# Minibinder variants against an Rv0428c-like SH3 domain

An arginine stood out in the site on this target, the histone acetyltransferase Rv0428c-like SH3 domain-containing protein. It met the starting 77-residue minibinder through a salt bridge, a backbone hydrogen bond and packing against an aromatic ring.

Target sequence: MRLPEPGRRVVVRYLLPTGQATDALGELLSADAETVVVDGKRGIERIAVADIIAAKEVPPPPAPRRRRSGSGAPPAAG

Starting binder: GSLNAEAIIYKEDEDTIYMIAEVDGNEYEIVIFKSDAGLPAELRNDDGIILYSIFDAKTRILTLWDEKGNTKDLRLQ

Here is the predicted structure of the unmutated complex.
């Protein structure tokens, strides 16, 4: 498993019993041989290593460096 | 129906593609492992809103759909 030290930002892709993959994306809180714990923006997830498809440290996404002046409101949802 | 969606690739390395998608005003971070492109994935944004994705590495089309079945295909790059 290619996980960094706790405190780093990670993605953990794991398999649900339904066969659906899902991602936990956020701060790595802990990782041992049985369990990986990630604190994502939707809360803390405890993930069995046996269910993990892939995992790695990820870079931060780019921040918008330049917001469009005078058009900051998003369009209404359709 | 269809989603109001846009996406960009902001980084790509030998085994991974990194994307940001905005769907109906919600931002999703999407990480594609090239070895398992084509595997559908469940994504959640900060508010817990669920989106599904699949990426076809040959065509570089990202397909997004929600729980209601609204879909969008996005050609990336």
């Amino acid at each position: 498993m290619r996980l960094p030290e706790p405190g780093r930002r990670v993605v953990v892709r794991y398999l649900l019993p339904t066969g659906q993959a899902t991602d936990a994306l956020g701060e790595l809180l802990s990782a041992d041989a049985e369990t990986v714990v990630v604190d994502g923006k939707r809360g803390i997830e405890r993930i069995a290593v046996a269910d993990i498809i892939a995992a790695k440290e990820v870079p931060p996404p780019p921040a918008p460096r330049r917001r469009r002046s005078g058009s900051g409101a998003p369009p209404a949802a359709g | 129906g269809s989603l109001n969606a846009e996406a960009i690739i902001y980084k790509e390395d030998e085994d991974t593609i990194y994307m940001i998608a905005e769907v109906d005003g919600n931002e999703y971070e999407i990480v594609i492992f090239k070895s398992d492109a084509g595997l559908p994935a469940e994504l959640r944004n900060d508010d817990g809103i669920i989106l599904y994705s699949i990426f076809d590495a040959k065509t570089r089309i990202l397909t997004l759909w929600d729980e209601k079945g609204n879909t969008k295909d996005l050609r990336l790059q």

That arginine, target R13, lay on a surface of strands that also carried basic R9 and K56 and led into a proline-rich loop. All structures and all shifts in binding described here were computed, and none was checked by experiment. Each mutant was compared with the parent sequence, meaning the best design up to that point.

## The strand face and its edges

The first mutant, L43Y/R44E, altered the binder's fourth strand, where L43 grazed target D23 and R44 lay against the like-charged target R42. It ranked about level with the parent sequence and was not kept. Y43 settled against target D23, E44 still touched target R42, and binder E42 gained contact with target L16. The charge reversal produced no salt bridge, which may be why it offered so little.

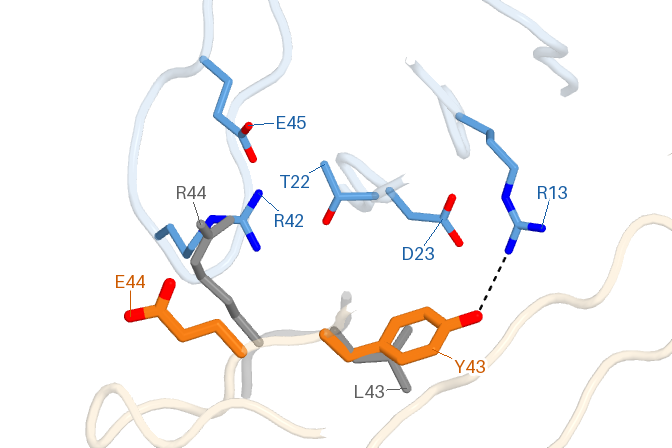
L43Y/R44E near target D23 and R42, with old side chains in gray, new ones in orange and target residues in blue. Throughout, dashed lines are the polar contacts of just the one model drawn; the description keeps to bonds found in a majority of the models.

Y18R/F33Y changed two binder aromatics. Y18, on the second strand, hydrogen-bonded to target K56 and rested on V58 and P59, while F33, on the third, covered target V11, R13, A54, A55 and K56. The mutant was a far poorer predicted binder. It could not be placed reliably on the target, and this pair alone did not show which mutation was responsible.

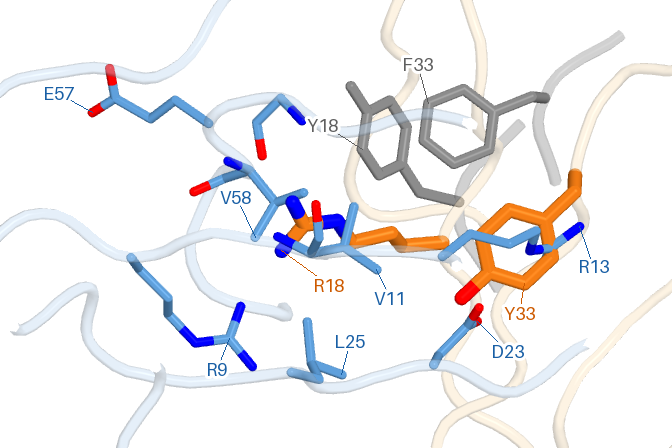
Y18R/F33Y laid onto the parent's pose, with target V11, R13, K56 and V58.

E29Y/F33I replaced the same phenylalanine along with third-strand E29, which formed a salt bridge with target R9 and touched L25 and P61. The calculation strongly disfavored it. No dependable binding arrangement emerged, and the loss of the charge pair, the flat ring or both could have been the cause.

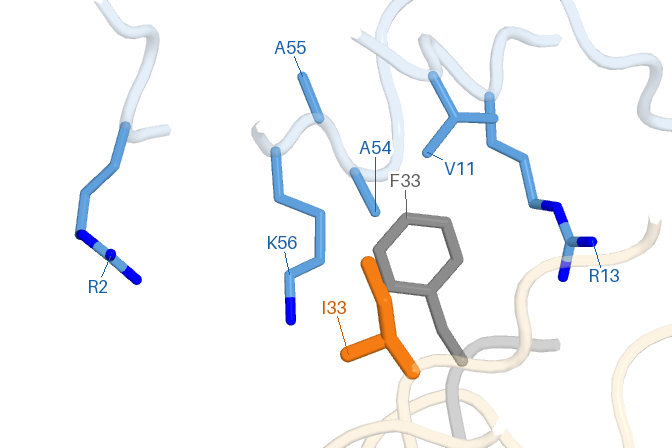
The F33I mutation beside target V11, R13, A54 and K56.

E29D shortened the acid facing target R9, L25 and P61 by one carbon. Predicted binding was essentially unchanged, and the parent sequence stayed. D29 held the R9 salt bridge and the L25 contact but no longer reached P61. Elsewhere, binder P40 gained a backbone hydrogen bond with target A21, and binder E42 lost one to target T22. Either length of acid appeared to serve.

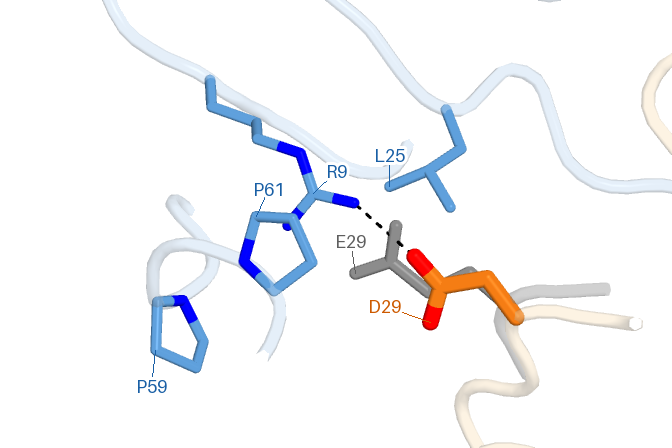
E29D with target R9, L25 and P61.

Y18K put a lysine in place of the tyrosine that bonded to target K56 and lay on V58 and P59. This mutant ranked far worse. Its position on the target was uncertain, but a flexible cation would plausibly be repelled by K56 and cover the nonpolar side chains less well than a ring.

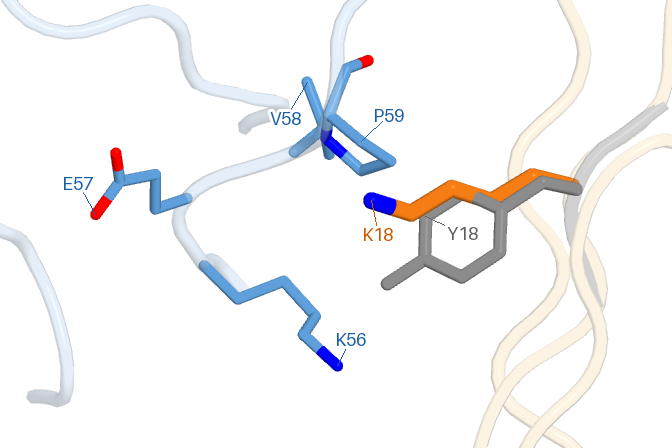
Y18K superimposed on the parent's pose, near target K56, V58 and P59.

Y18R, now alone, exchanged the same tyrosine for arginine. It was predicted to weaken binding severely. Again no reliable complex formed, so this mutation was enough to account for the Y18R/F33Y result. As with lysine, the cost of losing the ring could not be separated from that of adding positive charge.

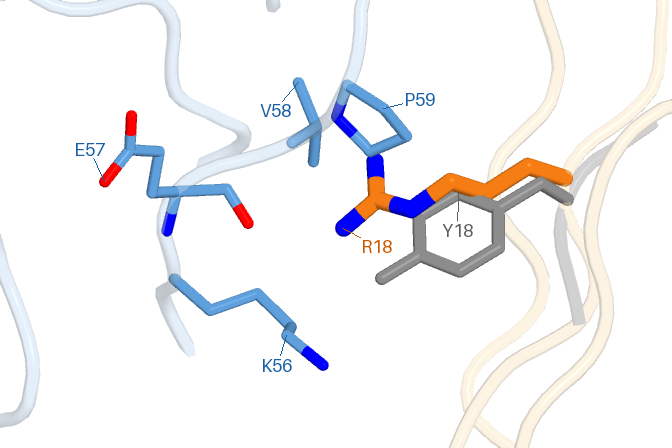
Y18R laid onto the parent's pose, near target K56, V58 and P59.

F33L/Y52L placed leucines at binder F33, over the patch around target V11 and A54, and at binder Y52, which leaned on target Q20 from the fifth strand. The result was a poorer predicted binder. L33 retained only A54, and L52 scarcely reached Q20. Binder Y10 also lost target P61, and binder V31 lost its backbone hydrogen bond to target R13. The leucines probably covered too little surface, though their separate costs were unknown.

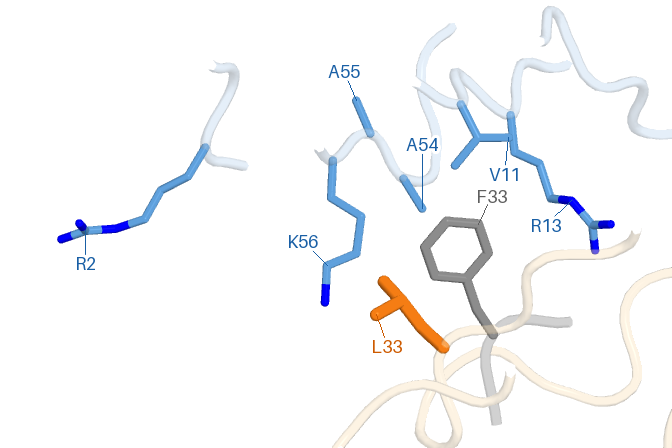
The F33L mutation with target V11, R13, A54 and K56.

F33D substituted a small acid for the ring that spanned target V11, R13 and A54 through K56. It was heavily disfavored by the calculation. No trustworthy placement was found. Despite the basic residues on either side, this patch seemed to need nonpolar coverage more than an opposite charge.

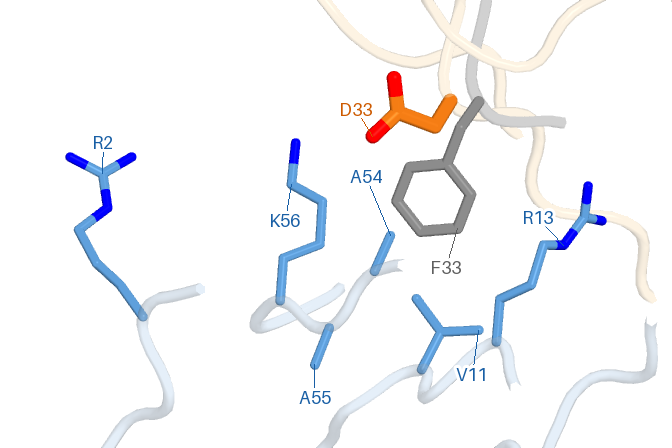
F33D among target V11, R13, A54 and K56.

## The binder's loops and fourth strand

D46N neutralized a binder loop residue that lay against target K41 and formed a salt bridge with it. The mutation was predicted to strengthen binding, and the mutant became the parent sequence. N46 only brushed K41 and the salt bridge was gone, so the contacts did not explain the gain.

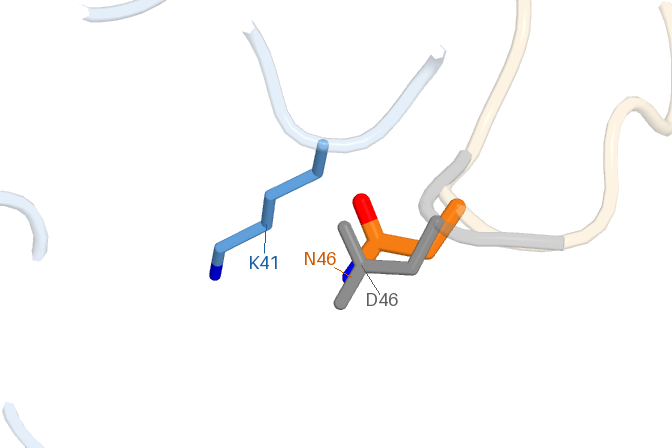
D46N next to target K41.

A41V/E42K changed neighbors on the fourth strand. Binder A41 touched target A21, and binder E42 made backbone hydrogen bonds with target A21 and T22. The mutant ranked better, and both mutations were carried forward. V41 lay against target R13 and T22, and K42 preserved the backbone bonds, although binder F33 lost target V11. Extra nonpolar bulk at position 41 may have helped, while backbone bonding could tolerate the charge reversal at 42. Neither mutation was tested alone.

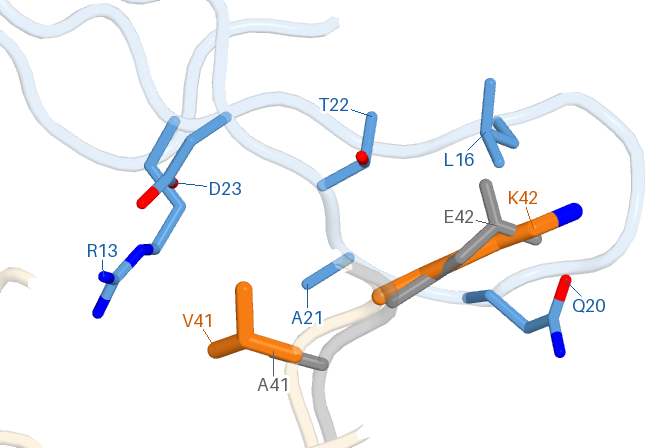
A41V/E42K with target R13, A21 and T22.

D36L replaced a loop aspartate that had paired with target R13 in the starting design but only skimmed target I53 in the parent sequence. The calculation favored it, and it was kept. L36 made light contact with target R13, I53 and A54. Binder F33 regained target V11, and binder E29 added a salt bridge to target K41. A nonpolar residue perhaps suited this rim better than an unpaired acid.

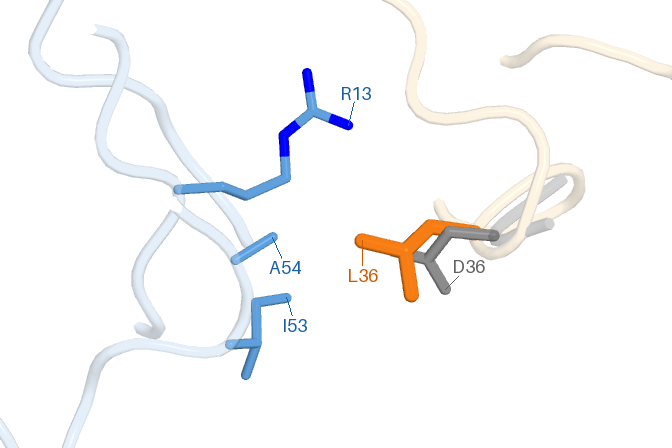
D36L beside target R13, I53 and A54.

## The third strand and the target's nonpolar patch

F33Y/L36E added a hydroxyl to the ring lying on target V11, R13, A54 and K56, and put an acid at the loop position bordering target I53. This mutant ranked worse. E36 formed a salt bridge with target R13, but Y33 lost V11 and binder E29 lost its bridge to target K41. The new charge pair apparently did not repay the added polarity, though either mutation could have carried the penalty.

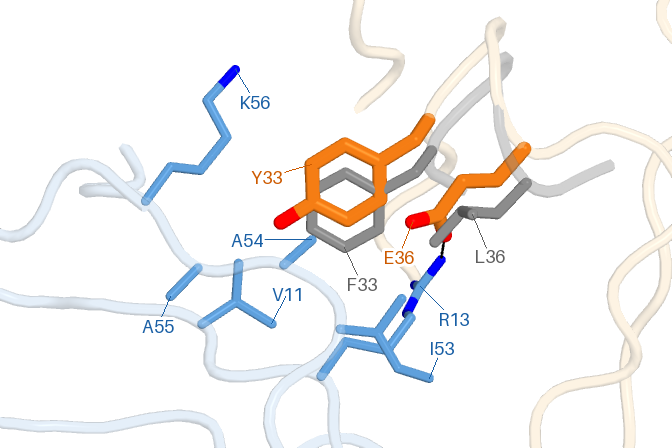
F33Y/L36E with target V11, R13, I53 and A54.

V31W enlarged a third-strand residue that sat on target V11 and made a backbone hydrogen bond to target R13. It was predicted to weaken binding. W31 kept both interactions and also reached target L25, V58 and P59. However, binder Y18 lost its bond to target K56 and its contact with V58, and binder Y10 came away from target P61. The indole probably won its contacts by crowding its neighbors.

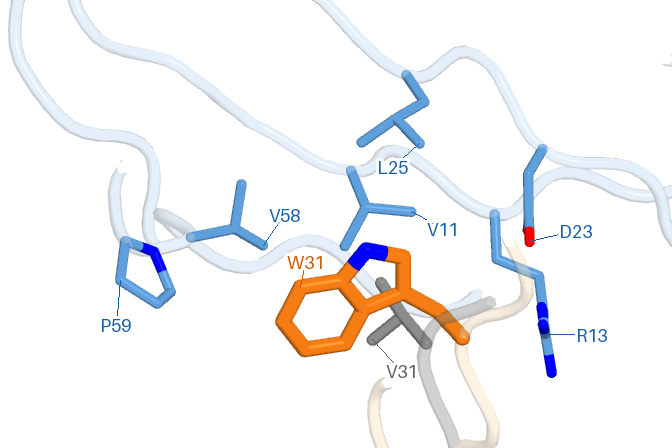
V31W among target V11, L25, V58 and P59.

E29W/V31L combined a smaller enlargement of that valine with replacement of the glutamate that bridged target R9 and K41 and touched L25. The mutant was a much poorer predicted binder. W29 lay on target L25, P61 and P62 with no salt bridges, while L31 kept the valine's contacts and added target V58. Loss of the acid was a plausible cause, consistent with the tolerance of E29D, but extra bulk at either position may have contributed.

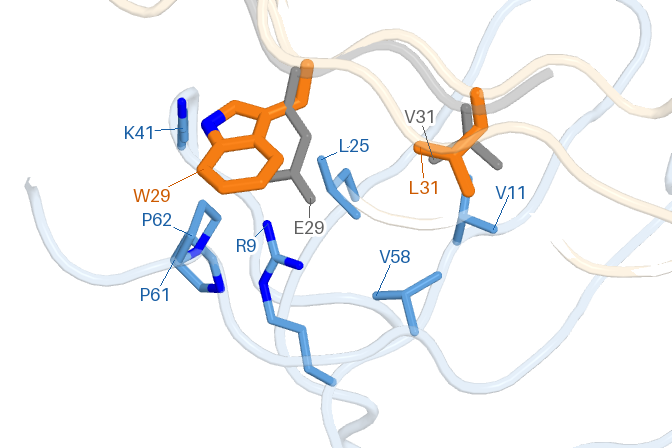
E29W/V31L with target R9, V11, L25, K41 and P61.

## Around target A21 and K56

V41M/L43H returned to the fourth strand, where binder V41 contacted target R13 and T22 and binder L43 grazed target D23. The mutant was a better predicted binder and became the parent sequence. M41 spanned target R13, A21 and T22, whereas H43 had no persistent partner. Binder P40 gained a backbone hydrogen bond with target A21 and binder Y52 met target Q20, although binder E29 lost its bridge to target K41. Methionine's flexible reach was the likelier explanation, but an indirect effect of histidine could not be excluded.

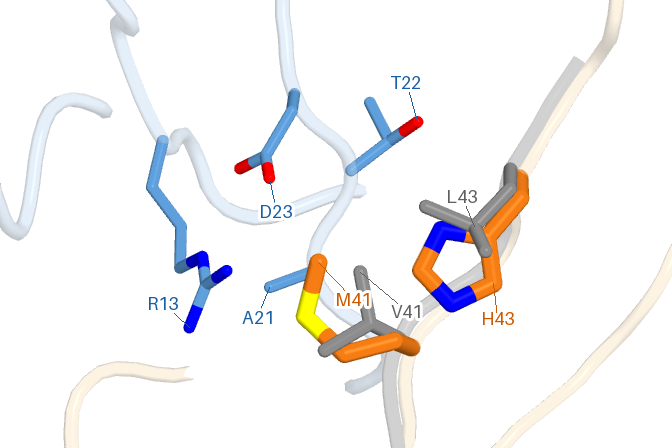
V41M/L43H with target R13, A21, T22 and D23.

D13T/Y18R altered two binder residues near target K56. First-strand D13 by then hardly touched it, while Y18 still bonded to it and rested on target V58 and P59. The mutant ranked far worse. It had no reliable placement, matching the behavior of Y18R alone and leaving the effect of D13T unknown.

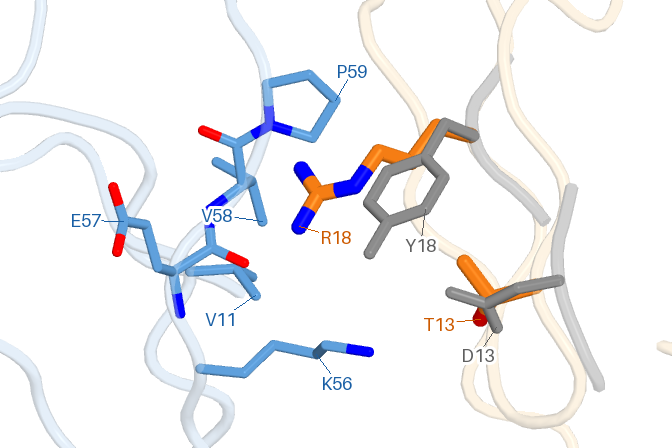
D13T/Y18R laid onto the parent's pose, with target K56, V58 and P59.

M41W put an indole in place of the methionine covering target R13, A21 and T22. The calculation had no clear preference, so methionine stayed. W41 kept R13 and A21 and hydrogen-bonded to target D23, and binder T16 gained packing against target K56. In exchange, W41 did not contact T22, binder L39 and P40 lost their interactions with target A21, and binder K42 lost target L16. The gains and losses seemed to cancel.

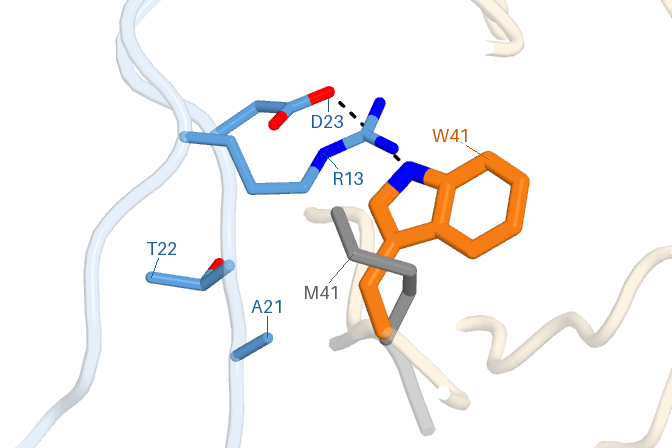
M41W with target R13, A21, T22 and D23.

## The whole interface

The best design was the V41M/L43H mutant, which differed from the start by D36L/A41M/E42K/L43H/D46N. It ranked far better than the starting binder, and its interface was predicted with confidence.

Final binder: GSLNAEAIIYKEDEDTIYMIAEVDGNEYEIVIFKSLAGLPMKHRNNDGIILYSIFDAKTRILTLWDEKGNTKDLRLQ

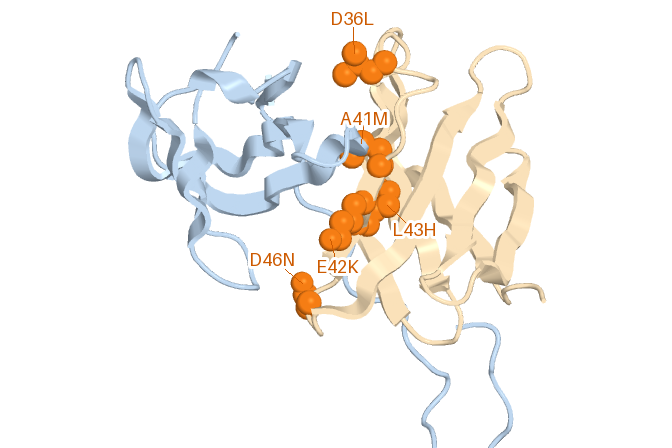
The final complex, with the target in pale blue, the binder in pale orange and side chains that differ from the start as orange spheres.

The predictions favored a binder built around Y18, against target K56, V58 and P59, and F33, over target V11, R13 and A54. Every mutant that replaced either ranked worse, although only basic residues were tried at 18. Beside them, the preferred arrangement was a compact valine at binder position 31 and an acid of either length at 29, facing target R9.

At the edges, the calculation favored leucine at binder position 36 and asparagine at 46. It also favored a nonpolar residue larger than alanine at 41, in the company of K42 and H43, with the backbone bonds to target A21 and T22 intact. Tryptophan at 41 offered no advantage over methionine.

The changes to avoid, according to these predictions, were positive charge at binder position 18, an acid at 33 and great bulk at 31. Although the site was rich in basic residues, an added salt bridge or contact did not reliably improve predicted binding, particularly when the aromatic residues lost some of their own contacts.